# Designing an antibody Fv against PrrA

The site on PrrA, a transcriptional regulatory protein from Bacillota, is largely polar, with arginines and lysines interspersed among aspartates, asparagines and threonines. Such groups are comfortable in water, so a binder that covers them has to replace the interactions they lose, and do so where opposite charges lie side by side.

Target sequence, possibly a single domain of the protein: MPETMTFGEVTVDFSGYAARDREGKIDLTPREIDLLRLFVEHKGLVLTRNQILDELWGDDNPIIDRTVDTYVKNLRKKLRLDCLVTVKGIGYKFEVGR

Starting Fv: VH: QVQLVQSGAEVKKPGASVKVSCKASGYTFIEYAMHWVRQAPGQGLEWIGYIVPGDGSKYYNQKFKNRVTMTRDTSTSTAYMELSRLRSEDTAVYYCAREDSDDDLLEYGMDIWGQGTTLTVSS VL: DIQMTQSPSSLSASVGDRVTITCKASQSLDLNGTNVLNWYQQKPGKAPKLLIYAASKLQSGVPSRFSGSGSGTDFTLTISPVQAEDFATYYCQQMLKKPYTFGAGTKLELK

The two are predicted to dock like this:
């Protein structure tokens, strides 16, 4: 797992819990960075909403599965990602970049 | 054509159990969550819970949590709902309903419904 | 739980009328700019039929005389002009927070 990664014009520092582009700091919460890290660590694999909730919120989390959808939407918007794809009815996948 | 076909009407005594089936056709079963909703005579709609056929995960309305079990068989594209320890208040029409959603736009709706299964619970 | 209050409980209309039905949620239904509010039509002996999702978006195959509006806690279904086949019961539903609750319904009757 690299310390930093670049997604288009955005650089994310996973160790420093920070993100930036050429306009400056991008405000990500620690949970949003942890979610992105989880996807990068599992590139090419589909993660179900329950898998994501278990990893980031622990075993006692099933009340609000729409929380995952909201976090993914926020990551896509804040980082302008096109590599985080929806697999309908199953979950989400980080597509392996070129 | 997309459709949900449910099992036939049931008559049960208090204390018994019922298992209702919902067979899906015309679409990819594992791509859509399946909800169960009931409607007592002359009453409105009450959500019971859902199952995600892709991984079998499920969530039950707490009102029913100790009495309802939802399962599915992906090889036959069929969802099931079992309700136990039946009471007269469980007399209702029970519907299965497919959720169509757009996770990117955060849009969710029950777009296809089964025809309903009438359950009568009487002594 | 999110309570859904519909009004009126029933109303009468003639073919050609404009009718409005309201739905009020006990909590905001906004999820990142989308209001997670649906409208369904149900005729006697039939399953509900989805009309409107995301508060204002028309389901495929539903006539454009149906429209939805509102945000936050206050929502409206409008039928204009009412047709003979629109006499039915209408339910709003939130799908933001489990349990996914419905309004009590509004019965639209022929005057």
């Amino acid at each position: 797992m690299p310390e930093t990664m670049t997604f288009g014009e955005v650089t994310v520092d996973f160790s420093g819990y920070a993100a930036r582009d050429r306009e400056g700091k991008i405000d990500l919460t620690p949970r949003e960075i942890d979610l992105l890290r989880l996807f990068v660590e599992h590139k090419g694999l589909v993660l179900t909403r329950n898998q994501i909730l278990d990893e980031l919120w622990g075993d006692d989390n099933p009340i609000i599965d729409r929380t995952v959808d909201t976090y993914v939407k926020n990551l896509r918007k804040k980082l302008r990602l096109d590599c985080l794809v929806t697999v309908k009815g199953i979950g989400y996948k980080f597509e392996v970049g070129r | 054509q997309v459709q949900l076909v449910q099992s036939g009407a049931e008559v049960k005594k208090p204390g018994a159990s019922v298992k209702v089936s919902c067979k899906a056709s015309g679409y990819t079963f594992i791509e859509y969550a399946m909800h169960w909703v009931r409607q007592a005579p002359g009453q409105g709609l009450e959500w019971i819970g859902y199952i995600v056929p892709g991984d079998g995960s499920k969530y039950y309305n707490q009102k029913f949590k100790n009495r309802v079990t939802m399962t599915r068989d992906t090889s036959t594209s069929t969802a099931y709902m079992e309700l136990s320890r039946l009471r007269s208040e469980d007399t209702a029409v029970y519907y299965c309903a497919r959720e169509d959603s757009d996770d990117d736009l955060l849009e969710y709706g029950m777009d296809i419904w089964g025809q309903g299964t009438t359950l009568t619970v009487s002594s | 739980d999110i309570q859904m209050t519909q009004s009126p409980s029933s109303l009468s209309a003639s073919v050609g009328d404009r009718v409005t039905i309201t739905c009020k949620a006990s909590q905001s239904l906004d999820l990142n700019g989308t209001n997670v509010l649906n409208w369904y039509q149900q005729k006697p002996g039939k399953a509900p039929k989805l009309l409107i999702y995301a508060a204002s978006k028309l389901q495929s195959g539903v006539p454009s005389r149906f429209s939805g509006s509102g945000s936050g806690t206050d929502f409206t279904l409008t039928i204009s002009p009412v047709q003979a086949e629109d006499f039915a019961t209408y339910y709003c539903q939130q799908m933001l927070k489990k349990p996914y609750t419905f309004g009590a319904g509004t019965k639209l009757e022929l005057k």

All structures and outcomes described here are model predictions, and none comes from an experiment. Binder residues are marked VH or VL and numbered sequentially along each chain, not by an antibody scheme. Each trial makes a change to the current lead and is judged against it. At first that is the starting Fv, which the calculation cannot place reliably on the target.

## Side chains across the VH and VL loops

Trial 1 makes the change VL Y100->N in CDR-L3, where the tyrosine has no dependable contacts to describe. It is predicted to impair binding, and the starting Fv remains the current lead. The variant cannot be placed reliably either. Trading a large ring for a short amide may remove useful surface and reach.

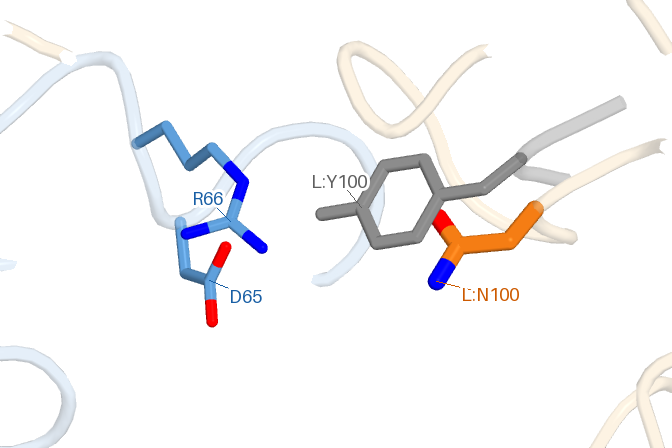
VL Y100->N is shown with the old side chain in gray, the new one in orange, and target residues D65 and R66 in blue. Each close-up shows one of several predicted models, with close polar atoms joined by dashes; the discussion ignores those that don't recur across predictions.

In trial 2, VH D55->L replaces a CDR-H2 aspartate, whose partners are unknown, with a hydrophobic residue. The calculation disfavors it, so the aspartate stays. The binding mode is still uncertain, and a preference for a polar group here is only a guess.

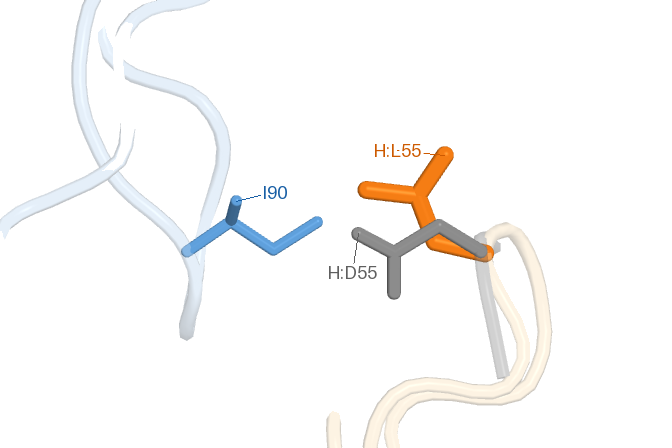
VH D55->L is shown with target I90, the old binder laid onto the new pose.

Trial 3, VH L106->R, puts a positive charge into CDR-H3 in place of a leucine with no established contacts. This is predicted to impair binding and is dropped. No trustworthy complex emerges, though an added cation could plausibly be unwelcome among the target's basic residues.

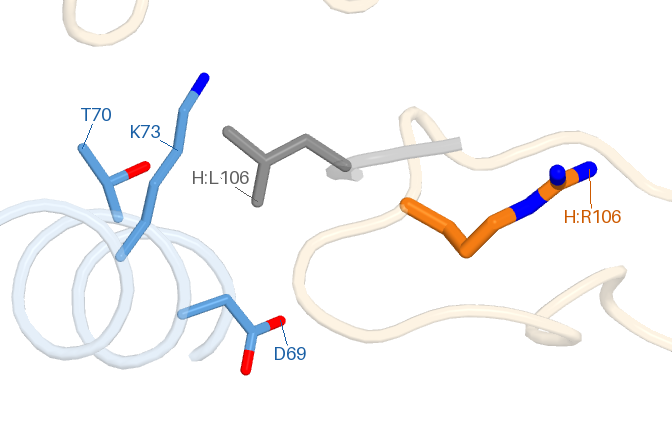
VH L106->R is shown with target D69, T70 and K73.

The neighboring leucine, equally hard to place, changes in trial 4 with VH L105->P. The variant is disfavored by the calculation, and its position on the target stays unresolved. Proline restricts the backbone and removes an amide hydrogen, which may keep CDR-H3 from taking a useful shape.

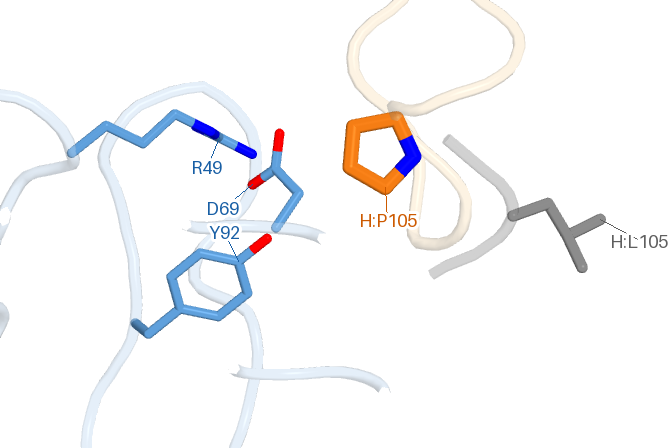
VH L105->P is shown with target R49, D69 and Y92, the old binder superimposed on the new pose.

Trial 5, VH Y50->F, removes the hydroxyl from a CDR-H2 tyrosine whose contacts are undetermined. The change is predicted to impair binding, so tyrosine is kept. Because the ring is preserved, the hydroxyl probably matters, although neither model is firm enough to identify its partner.

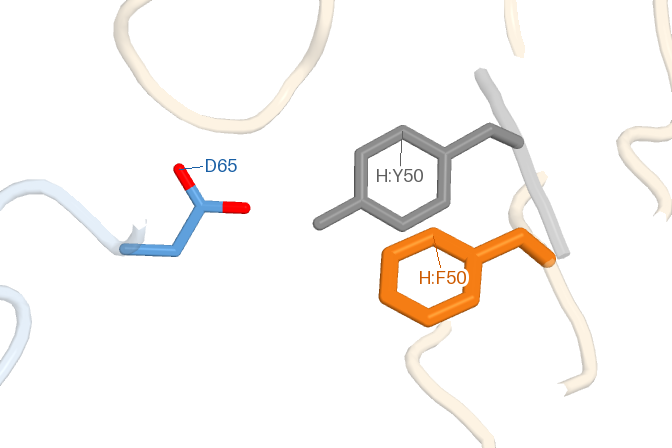
VH Y50->F is shown with target D65.

In trial 6, VL T34->E introduces an acid into CDR-L1, replacing a threonine with no known partner. The calculation disfavors the change, and the starting Fv is still the current lead. There are no reliable contacts to explain the result.

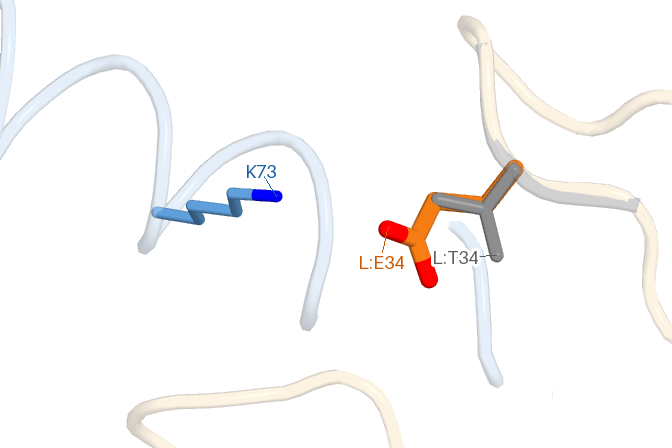
VL T34->E is shown with target K73, the old binder overlaid on the new pose.

## CDR-H3 and the target's charged helices

Trial 7, VH D103->E, lengthens an acidic CDR-H3 side chain by one methylene, at a position where no contacts can yet be assigned. It is predicted to improve binding and becomes the current lead. The Fv now takes a credible position, with VH E103 forming a salt bridge to target R49 and lying against R49, D69 and T86. The charge is unchanged, so the likely gain is reach: glutamate may meet the arginine where aspartate falls short.

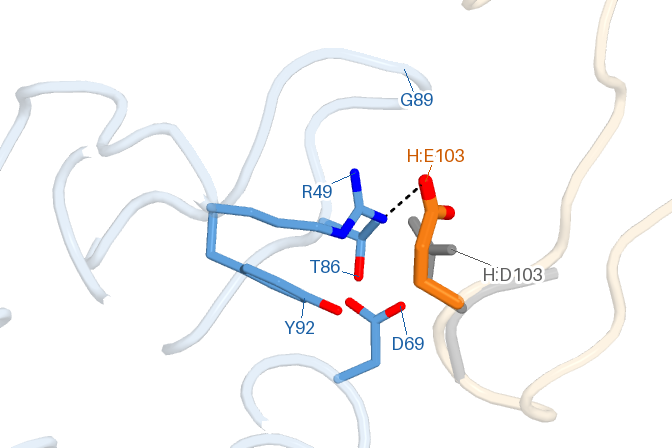
VH D103->E is shown with target R49, D69, T86, G89 and Y92.

Trial 8 makes VH Y108->R in the same loop. The tyrosine rests against target R66 and hydrogen-bonds to target D69. The change is strongly disfavored by the calculation and is discarded. The Fv no longer has a dependable placement. Arginine could in principle pair with an aspartate, but it probably cannot reproduce the geometry of the tyrosine's hydrogen bond, and it may repel target R66.

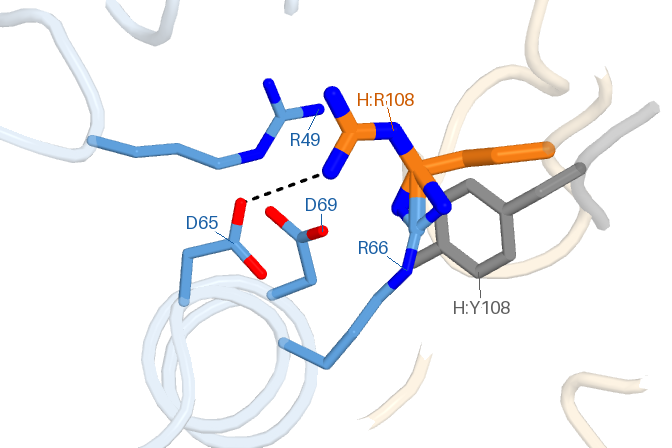
VH Y108->R is shown with target R49, D65, R66 and D69.

Trial 9, VH Y108->F, keeps the ring that meets target R66 and removes the hydroxyl that bonds to target D69. It is predicted to impair binding severely, and the tyrosine stays. The complex again becomes uncertain. Together, the two variants suggest that neither a ring nor a hydrogen-bond donor suffices alone, and that the position needs a hydroxyl held where tyrosine holds it.

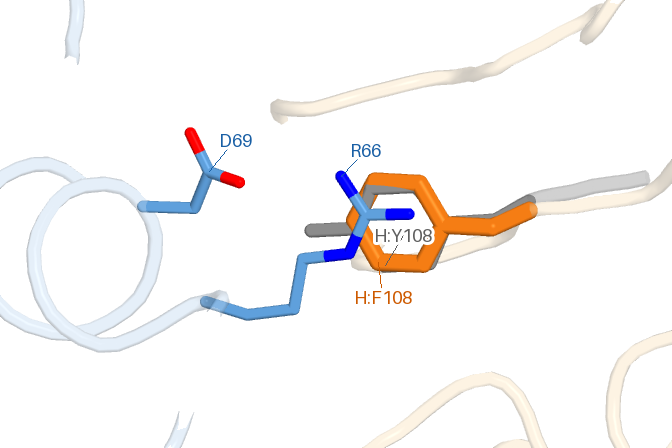
VH Y108->F is shown with target R66 and D69.

## CDR-H2 and the VL loops around target D65 and R66

In trial 10, VH V52->R replaces a CDR-H2 valine that only grazes target G89. The calculation favors the change, and it is carried forward with VH E103. The arginine makes a salt bridge to target D65, although it also comes near the positive charges of target R49 and R66. Elsewhere, VH E31 settles against target K88, while VH Y59 loses its packing with target P62 and VL K98 loses its hydrogen bond to that residue's backbone. The new ion pair, perhaps helped by this rearrangement, appears to outweigh the repulsion.

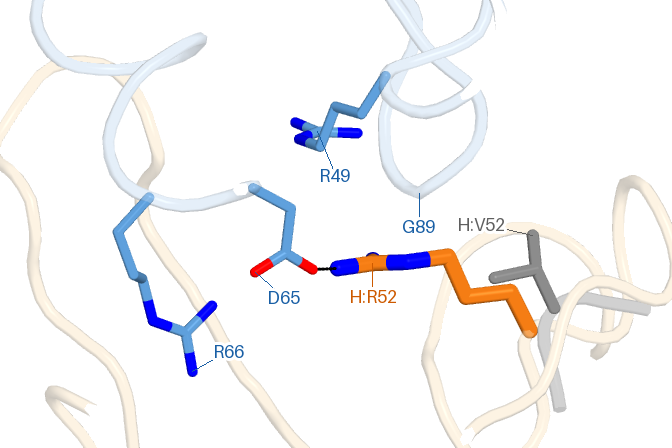
VH V52->R is shown with target R49, D65, R66 and G89.

Trial 11, VL L31->V, shortens a CDR-L1 leucine that lies against target R66. This is predicted to impair binding greatly, so leucine is retained. The valine contacts target T70 instead, and VL N32 loses its own packing against that threonine. A shorter, beta-branched side chain probably cannot reach the arginine and may shift the loop, so even a conservative exchange can be costly.

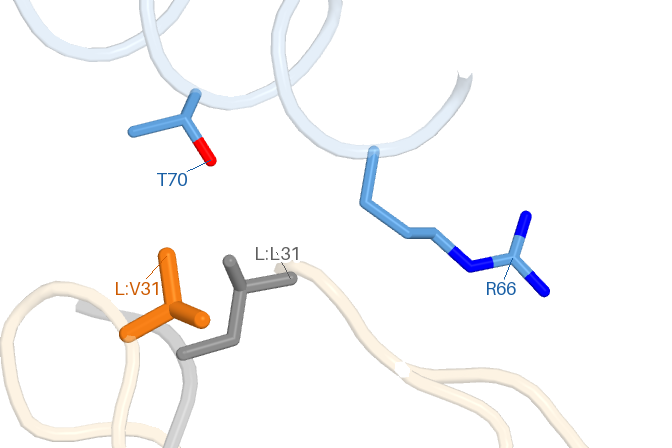
VL L31->V is shown with target R66 and T70.

Trial 12 makes VL K98->T in CDR-L3, where the lysine forms a salt bridge with target D65. The change is favored by the calculation and joins the current lead. Threonine has no persistent contact with the target, but VH E103 gains a hydrogen bond to the backbone of target G89. One reading is that VH R52 already satisfies target D65, making the lysine redundant, and that removing it eases the crowding of positive charge.

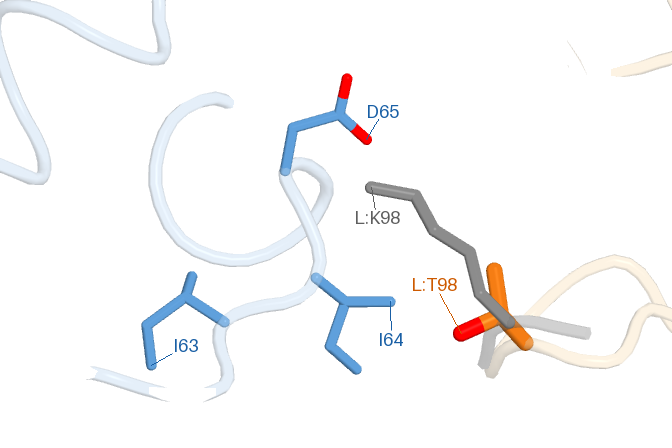
VL K98->T is shown with target I63, I64 and D65.

## Contacts around target N74, K88, N50 and R76

In trial 13, VL N32->S shortens a CDR-L1 residue that hydrogen-bonds to target N74. Predicted binding is essentially unchanged, and the current lead stands. The serine uses its backbone to bond to target K73. New packing also appears between VH R52 and target D65, VH S57 and target N50, and VH Y59 and target I64. These contacts may simply offset the lost bond.

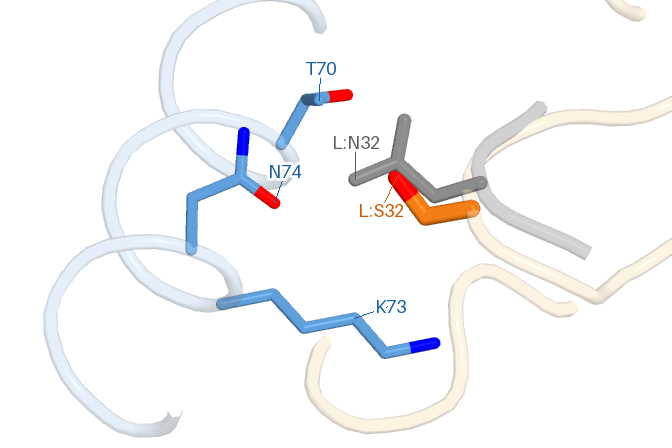
VL N32->S is shown with target T70, K73 and N74.

Trial 14, VH E31->V, replaces a CDR-H1 glutamate that sits against target K88. The calculation is about neutral on the change, which is not adopted. Valine meets the same lysine, while VH D55 gains a hydrogen bond to target T48, and VH S57 and VH E103 gain packing with target N50 and R49, respectively. The position seems to contribute through its contact surface more than its charge.

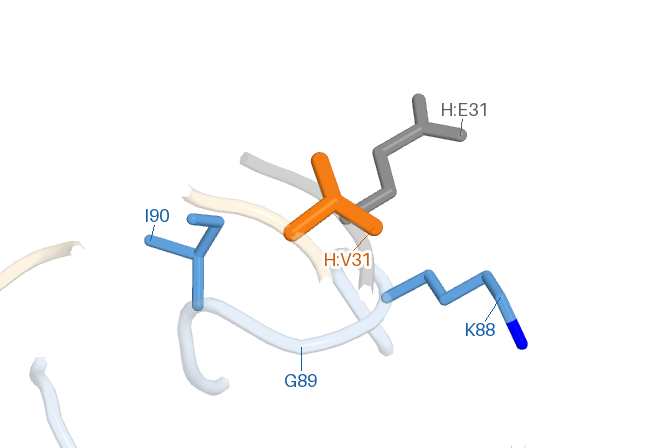
VH E31->V is shown with target K88, G89 and I90.

Trial 15 makes VH S57->Y in CDR-H2, where the serine only brushes target N50. The larger residue is predicted to impair binding, and serine stays. The tyrosine makes fuller contact with that asparagine, VH E103 packs against target R49, and VH R52 is no longer close to target R66. These shifts look helpful and do not explain the outcome. The ring may carry a cost in crowding or in displacing water from polar groups.

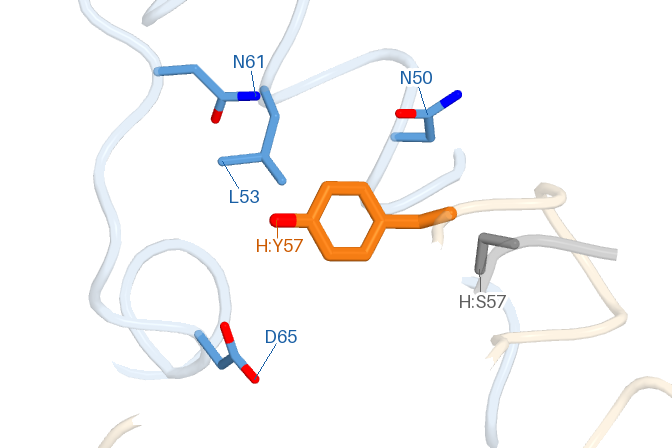
VH S57->Y is shown with target N50, L53, N61 and D65.

In trial 16, VH D104->Q neutralizes a CDR-H3 aspartate that forms a salt bridge with target R76 and a hydrogen bond with target T86. The change leaves predicted binding about the same and is not carried forward. Glutamine loses both interactions and only skims target K73. Target K88 trades its salt bridge with VH D100 for one with VH E103 and gains a hydrogen bond to VH S101, while VH E103 releases the backbone of target G89. The loop apparently compensates by reorganizing its polar contacts.

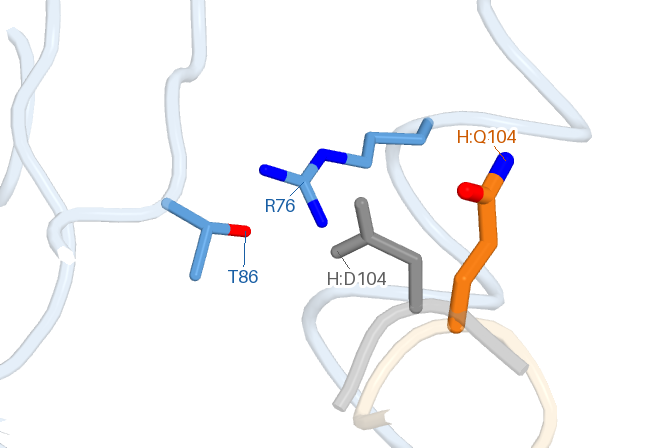
VH D104->Q is shown with target R76 and T86.

## The whole interface

The best design overall is the one from trial 12, which carries VH V52->R + VH D103->E + VL K98->T. The calculation strongly favors it over the starting Fv, although confidence in its modelled interface is only moderate.

Final Fv: VH: QVQLVQSGAEVKKPGASVKVSCKASGYTFIEYAMHWVRQAPGQGLEWIGYIRPGDGSKYYNQKFKNRVTMTRDTSTSTAYMELSRLRSEDTAVYYCAREDSDEDLLEYGMDIWGQGTTLTVSS VL: DIQMTQSPSSLSASVGDRVTITCKASQSLDLNGTNVLNWYQQKPGKAPKLLIYAASKLQSGVPSRFSGSGSGTDFTLTISPVQAEDFATYYCQQMLKTPYTFGAGTKLELK

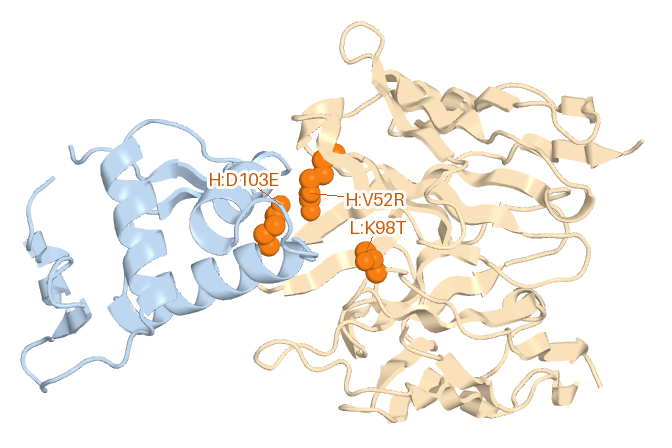
The final complex is shown with the target in pale blue, the binder in pale orange, and the side chains of VH V52->R + VH D103->E + VL K98->T as orange spheres.

## What PrrA wants from a binder

The predictions favor an interface built around CDR-H3. VH 103 suits an acid long enough to reach target R49, and VH 108 suits tyrosine, which lies against target R66 and bonds to D69. Leucine at VH 106 covers target D69 and K73. In CDR-H2, arginine at VH 52 pairs with target D65, and with it present, threonine is preferred to lysine at VL 98.

The final model also suggests why other tyrosines are worth keeping: VH Y50 hydrogen-bonds to target D65, and VL Y100 to target R66. VH 31, VH 104 and VL 32 look more forgiving, each tolerating the one alternative tried.

The predictions weigh most heavily against arginine or phenylalanine at VH 108 and valine at VL 31. They also disfavor phenylalanine at VH 50, leucine at VH 55, tyrosine at VH 57, proline at VH 105, arginine at VH 106, glutamate at VL 34 and asparagine at VL 100. On this mixed surface, they favor keeping the interface tyrosines and placing each charge within reach of a specific partner, with no consistent reward for making the binder more acidic or more basic.